A binder for this site on the DUF4440 domain-containing protein has to cover hydrophobic side chains on the target's helices while accommodating the aspartates among them and an arginine on a nearby strand. The binder here is a nanobody, and each chain is numbered sequentially, with no antibody numbering scheme. None of these designs has been made or tested; all structures and outcomes are computed.

Target sequence: MPTDDDLAIVTDCERALLTGAVRGDRLSAGLLLHEDFHEFGASGVVWDRESILQMMEDEAASGPVDIRAEQLVASGLAPGVVLVTYDSVTPSRRAHRSSVWVRSGGRWQVRHHQGTVVADEAVDGGPGAGAGTGSERTA

Starting nanobody: QLQLVESGGGLVQAGGSLRLSCTASGSPVYMGWFRQGPGKEREFVAYIILFIGRTYYADSVKGRFTISRDNAKNTLYLQMNSLKSEDTAVYYCAAVDRNESSEFVWGKGTRVTVSS

Backbone model:
Amino acid sequence: MPTDDDLAIVTDCERALLTGAVRGDRLSAGLLLHEDFHEFGASGVVWDRESILQMMEDEAASGPVDIRAEQLVASGLAPGVVLVTYDSVTPSRRAHRSSVWVRSGGRWQVRHHQGTVVADEAVDGGPGAGAGTGSERTA
Amino acid sequence: QLQLVESGGGLVQAGGSLRLSCTASGSPVYMGWFRQGPGKEREFVAYIILFIGRTYYADSVKGRFTISRDNAKNTLYLQMNSLKSEDTAVYYCAAVDRNESSEFVWGKGTRVTVSS
């Protein structure tokens, strides 16, 4: 089962992926993504490892990244498997998020991510109204 | 492009200390130490994710080994204290520096033998 130190590592890694510095640097972001990474984004777009790396790099090149994680919890599901849940908050929207992290060759890498826009607070006046593509972070 | 040069292995008595070093020629985002004991699979010992700046340890070495980095020399160190016979292994430096790959680049290894 994952230890408290494993949960802390995974928490650090999830939070790092929310920063512009990591998202804008393929080497840093790529360290944290499993080769078989998949995401059902909050916008409804499906991402794999290469497409999410490209999206994050383009996003960071377009301006400052401003994503806050709220109520972030990491929990062990099985040996070498951690679930992270939180709400992501940007100026334009809130989404419920889940990430599955796996131990992979002496490090932790995110294997799967899903986001769901908070329906009653979906910002209908902002750029992300209607859960547009390339939405914050985990699109 | 990334190259790793290891040193510091040797023969030491149980309870003794050794310091391993690994100098990197590139700009890694991950540096760490792994080891492979006789008849065992390679296992991680300690690592640092450079953009996070924290160090991480295997349970078997926690409190006895310390990983550190000298940025001026681009060198990763492993200070091994209170060595035990089960620490006998070939120790490998590993790093990640490829932009599109999460593959480790490995050093050639340095042998540590702990005699009782």

Every mutation is in the nanobody. Each variant is built on the running best and compared with it.

## Positions 54 and 55

What happens on changing arginine 54 to glycine and threonine 55 to isoleucine?

The variant is predicted to bind worse and is dropped. Gly54 loses the arginine's packing and salt bridge with target Asp12, while position 55 makes no lasting contact either way. The lost bridge may contribute, but neither mutation is tested alone.

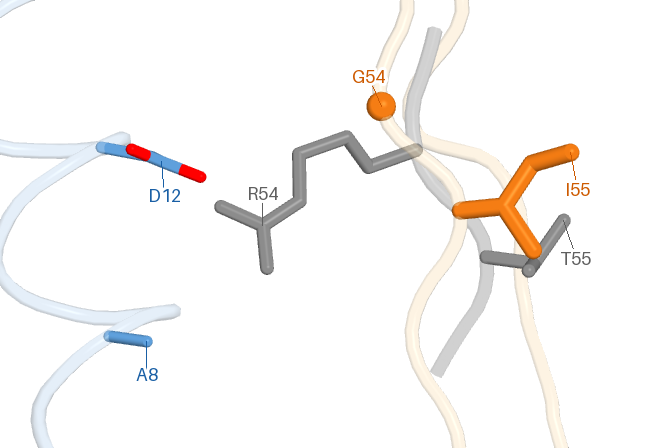
Arginine 54 to glycine and threonine 55 to isoleucine near target Ala8 and Asp12, with old side chains gray, new ones orange and target residues blue. In every panel, a dashed line is a polar contact in that particular model; the text follows the consensus of the predictions, so the two can differ.

## Positions 96, 99 and 104

What about valine 96 to isoleucine, asparagine 99 to tyrosine and phenylalanine 104 to tryptophan?

This is a better predicted binder and becomes the running best. Ile96 keeps the contact with target Leu31 and also reaches Arg107. Tyr99 rests against target Leu27, which the asparagine only grazes. Trp104 trades packing against target Gly105 and Arg107 for a hydrogen bond to the Gly105 backbone. Together, the larger side chains may cover the site more fully.

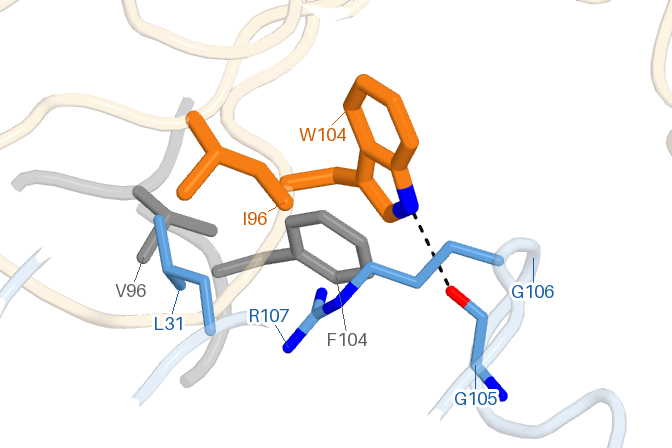
Phenylalanine 104 to tryptophan and valine 96 to isoleucine, with target Leu31, Gly105 and Arg107.

## Positions 30 and 49

How do tyrosine 30 to leucine and isoleucine 49 to asparagine fare?

They score far below the running best. Tyr30 normally lies against target Leu31 and Arg107, while Ile49 only brushes target Ile9 and Cys13. The variant cannot be placed reliably on the target, so blaming the missing ring is only a guess.

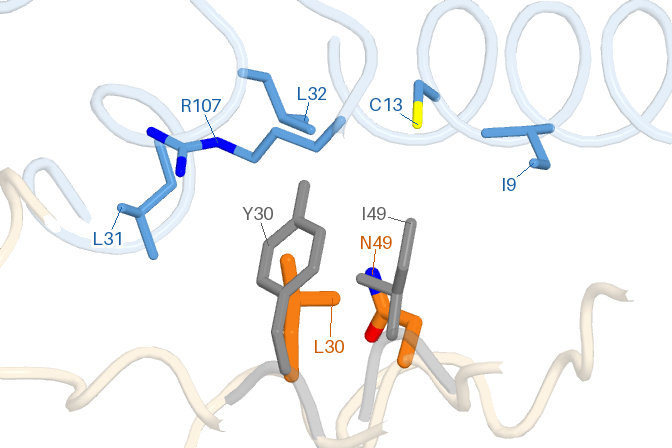
Tyrosine 30 to leucine and isoleucine 49 to asparagine, overlaid on the earlier pose near target Ile9, Leu31 and Arg107.

## Positions 30 and 54

And tyrosine 30 to lysine with arginine 54 to serine?

The pair is computed to be highly unfavorable, and its binding geometry is uncertain. A lysine could put positive charge beside target Leu31 and Arg107, and serine cannot reproduce the salt bridge to target Asp12. Either might matter.

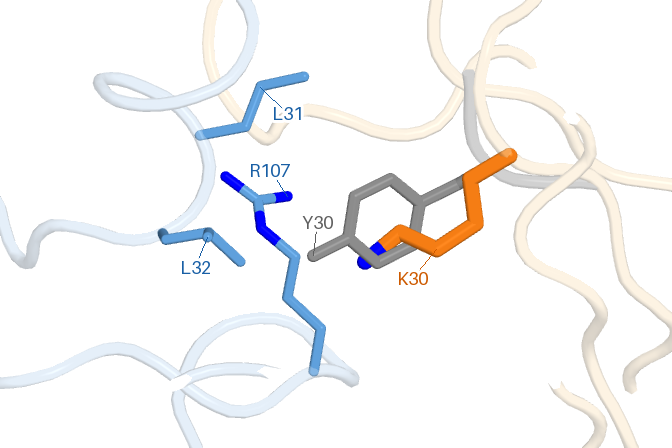
Tyrosine 30 to lysine, overlaid on the earlier pose near target Leu31, Leu32 and Arg107.

## Position 98

What does arginine 98 to lysine do alone?

It is predicted to be advantageous and is carried forward. Lys98 keeps the salt bridge to target Asp25 and the packing against Leu27, but gives up a hydrogen bond to target Ser28. The smaller charged group may fit more easily, though the contacts do not explain the gain.

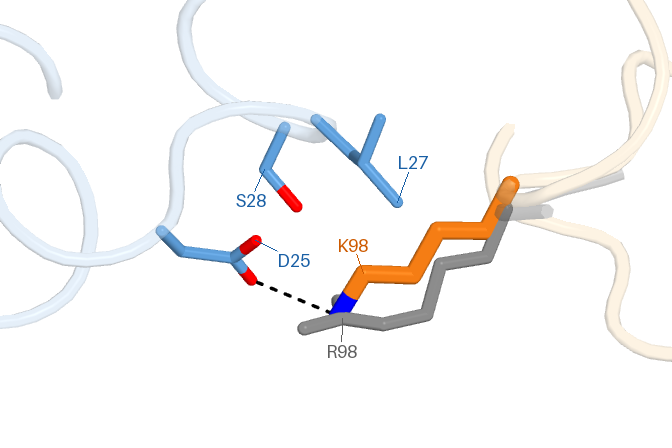
Arginine 98 to lysine, with target Asp25, Leu27 and Ser28.

## Positions 28 and 101

What follows from proline 28 to threonine and serine 101 to proline?

Predicted binding is much worse. Nanobody position 28 has no steady contact before or after. Pro101 newly meets target Leu31, but nanobody Ile96 loses that leucine, Phe51 loses target Val22, and Tyr57 loses its backbone hydrogen bond to target Asp5, which now sits near the nanobody's like-charged Asp59. Proline restricts the backbone, so either mutation may reshape a loop.

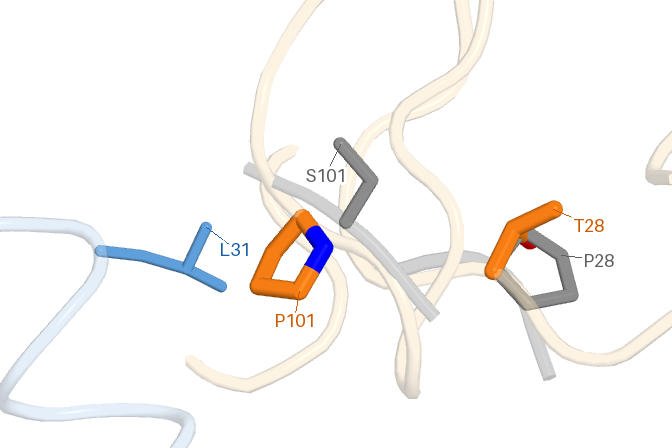
Serine 101 to proline and proline 28 to threonine, with target Leu31.

## Positions 101 and 102

What if serine 101 to proline comes with serine 102 to lysine?

The result is a far poorer predicted binder. Pro101 again meets target Leu31, but the backbone hydrogen bond from Ser102 to target Arg107 gives way to a glancing contact. The shared proline is a suspect, as is placing lysine near an arginine.

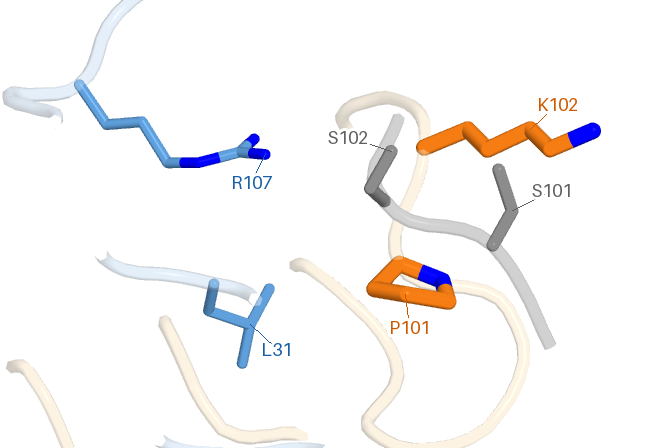
Serine 102 to lysine and serine 101 to proline, with target Leu31 and Arg107.

## Positions 30, 54 and 102

How do tyrosine 30 to leucine, arginine 54 to asparagine and serine 102 to glycine combine?

They are predicted to be very damaging, and no dependable pose emerges. The original residues contact target Leu31, Arg107 and Asp12. Every variant replacing Tyr30 does badly, which suggests its ring matters, although other mutations always accompany the change.

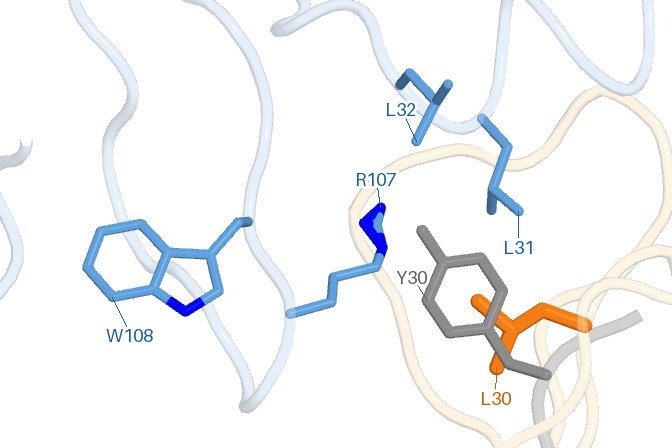
Tyrosine 30 to leucine, with target Leu31, Leu32, Arg107 and Trp108.

## Positions 29 and 54

What comes of valine 29 to alanine with arginine 54 to glycine?

The variant scores above the running best and replaces it. Ala29, like the valine, only skims target Leu31. Gly54 gives up the packing and salt bridge with target Asp12, and Phe51 loses target Val22, so the contacts do not explain the improvement. The bridge appears dispensable here, and the earlier setback with Gly54 may reflect Ile55 or the different background.

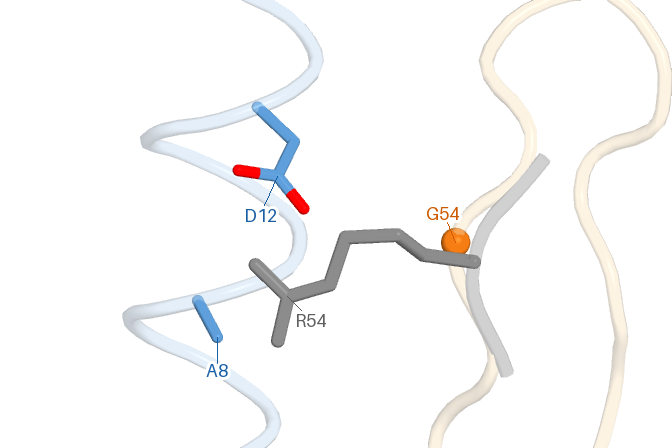
Arginine 54 to glycine, with target Ala8 and Asp12.

## Position 98 again

How does lysine 98 to leucine compare?

It is computed to be unfavorable. Leucine still lies against target Leu27 but cannot pair with Asp25, and packing elsewhere against target Asp5, Ala8 and Leu31 is lost. Since both arginine and lysine form the bridge, positive charge seems useful here.

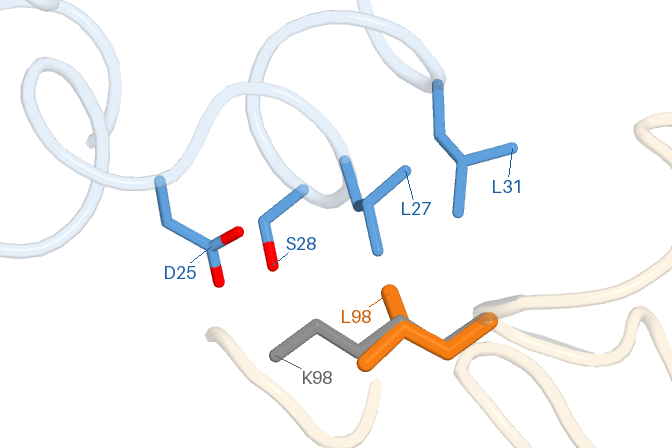
Lysine 98 to leucine, with target Asp25 and Leu27.

## Position 47

What is the effect of tyrosine 47 to leucine?

It is predicted to be tolerated, scoring about the same, and Tyr47 stays. Leucine hardly reaches target Ile9, which the tyrosine rests against. Nanobody Trp104 gains contact with target Gly106 while Ile96 loses target Leu31, so the changes may roughly cancel.

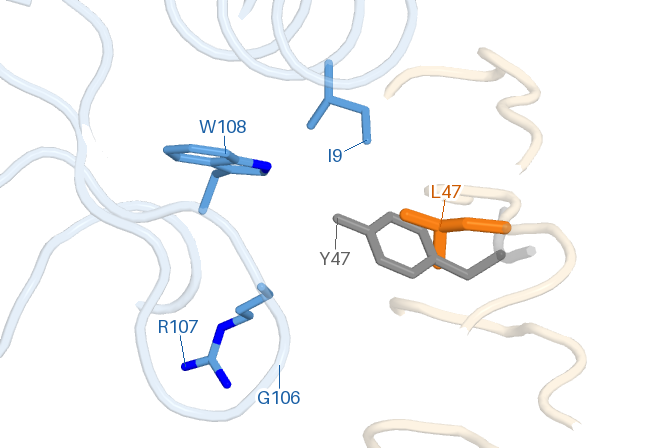
Tyrosine 47 to leucine, with target Ile9 and Gly106.

## Positions 47 and 56

What about tyrosine 47 to arginine with tyrosine 56 to aspartate?

This variant is predicted to bind far worse, and its placement is unresolved. Both tyrosines cover target Ile9, and Tyr56 also touches target Ala8 and hydrogen bonds to Asp12. Charges probably suit that nonpolar patch poorly, and the target's aspartates may repel Asp56.

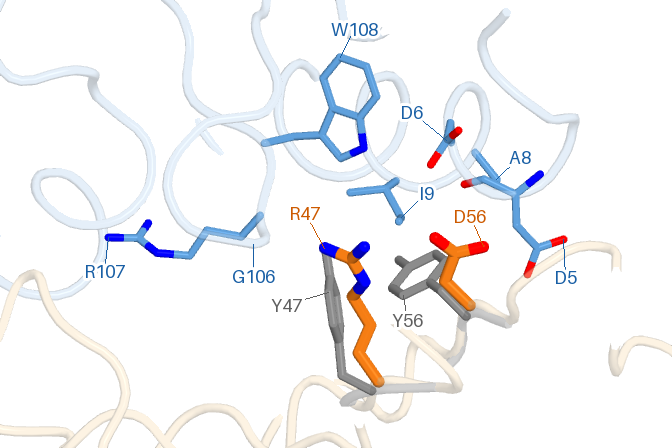
Tyrosine 47 to arginine and tyrosine 56 to aspartate, overlaid on the earlier pose near target Asp5, Ala8 and Ile9.

## Tryptophan at position 56

How does tyrosine 56 to tryptophan fare?

It scores below the running best. Trp56 lies against target Ile9 and Asp12 but loses the Ala8 contact and the hydrogen bond to Asp12. Nanobody Ile52 also loses that aspartate. A larger ring apparently cannot make up for the hydroxyl.

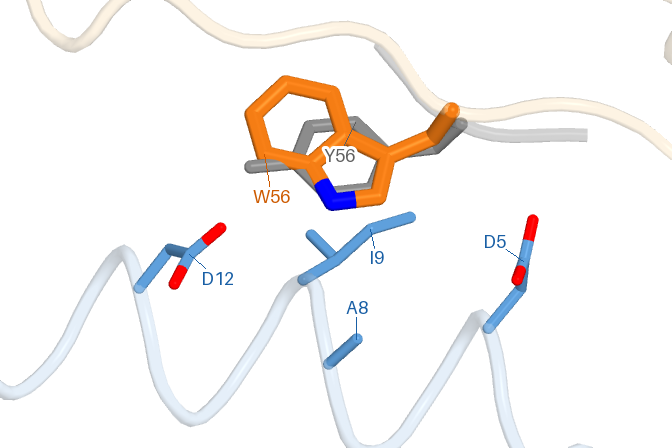
Tyrosine 56 to tryptophan, with target Ala8, Ile9 and Asp12.

## Positions 56, 102 and 104

What happens with tyrosine 56 to methionine, serine 102 to valine and tryptophan 104 to aspartate?

The set is computed to be strongly unfavorable. The original residues hydrogen bond to target Asp12, Arg107 and Gly105, respectively. Those bonds may be disrupted, but there is no trustworthy pose to check, and no mutation can be singled out.

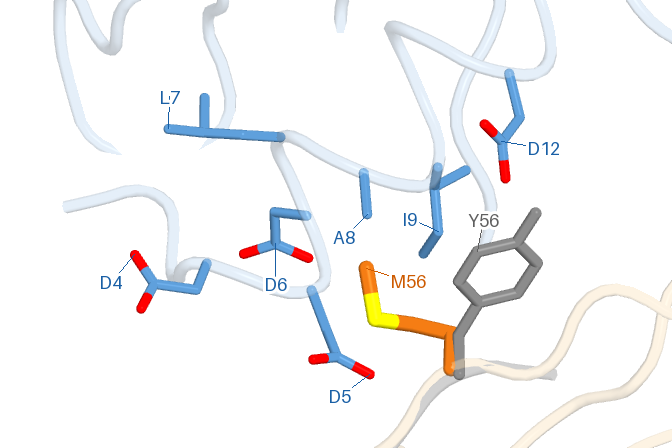
Tyrosine 56 to methionine, with target Ala8, Ile9 and Asp12.

## Phenylalanine at position 56

And tyrosine 56 to phenylalanine?

It makes a much poorer predicted binder. Removing just the hydroxyl eliminates the hydrogen bond to target Asp12, and the ring leaves Ala8 and scarcely meets Ile9. Nanobody Tyr47 loses target Ile9, and Tyr57 its bond to target Asp5. The hydroxyl seems to hold this whole region in place.

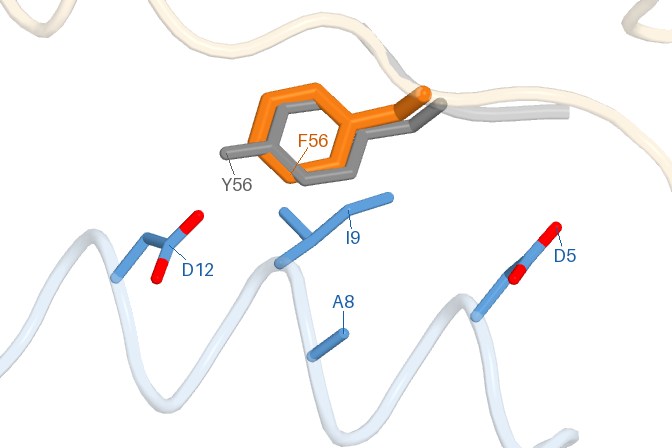
Tyrosine 56 to phenylalanine, with target Asp5, Ala8, Ile9 and Asp12.

## Position 99

What does returning tyrosine 99 to asparagine do?

Predicted binding is essentially unchanged, and Tyr99 stays. Asn99 only grazes target Leu27, but nanobody Lys98 gains a hydrogen bond to target Ser28 and contact with Leu31, perhaps compensating. This hints that the earlier triple mutation owes more to positions 96 or 104.

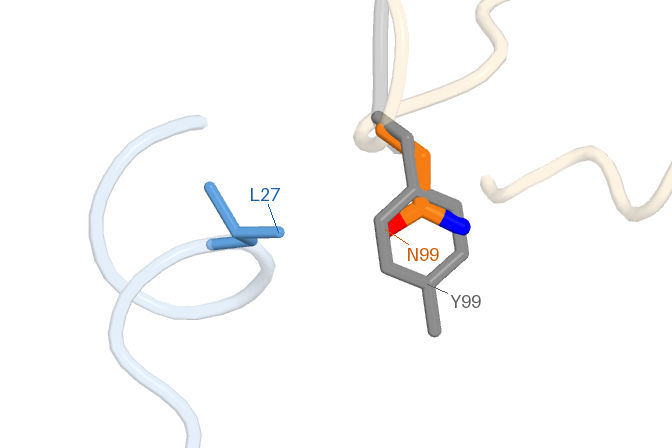
Tyrosine 99 to asparagine, with target Leu27.

## What the predictions favor

The overall best design is predicted to bind far better than the start, with a confidently modelled interface. It carries Ala29, Gly54, Ile96, Lys98, Tyr99 and Trp104.

Final nanobody: QLQLVESGGGLVQAGGSLRLSCTASGSPAYMGWFRQGPGKEREFVAYIILFIGGTYYADSVKGRFTISRDNAKNTLYLQMNSLKSEDTAVYYCAAIDKYESSEWVWGKGTRVTVSS

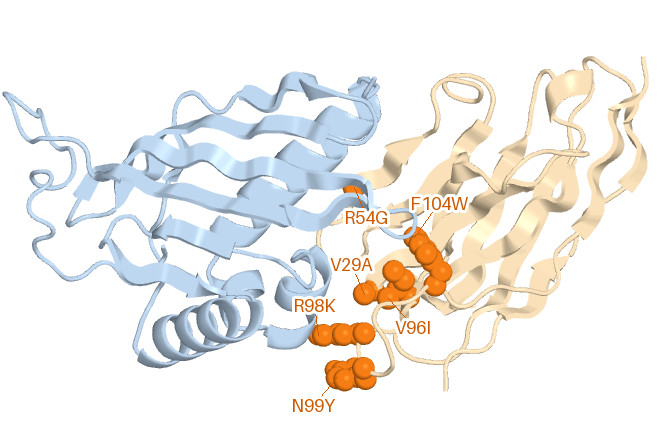
The final complex, with the target pale blue, the nanobody pale orange and side chains that differ from the start as orange spheres.

The predictions most clearly favor tyrosine at nanobody position 56, with its ring on target Ala8 and Ile9 and its hydroxyl bonded to Asp12. They also favor a positive charge at position 98 facing target Asp25, with lysine ahead of arginine.

Support for Tyr30 and Ile96 against target Leu31 and Arg107, and for hydrogen bonds from Trp104 and the Ser102 backbone, comes only from combined mutations. Nanobody Phe51 and Ile52 supply further hydrophobic packing and Lys62 pairs with target Asp5, though these are never varied. Positions 47 and 99 tolerate the smaller side chains tried alone, and position 54 can do without its salt bridge.

The predictions argue against replacing Tyr56, even with another aromatic, or removing the charge at 98. With less certainty about the cause, they also disfavor replacing Tyr30, putting charges over target Ile9 and introducing proline at 101.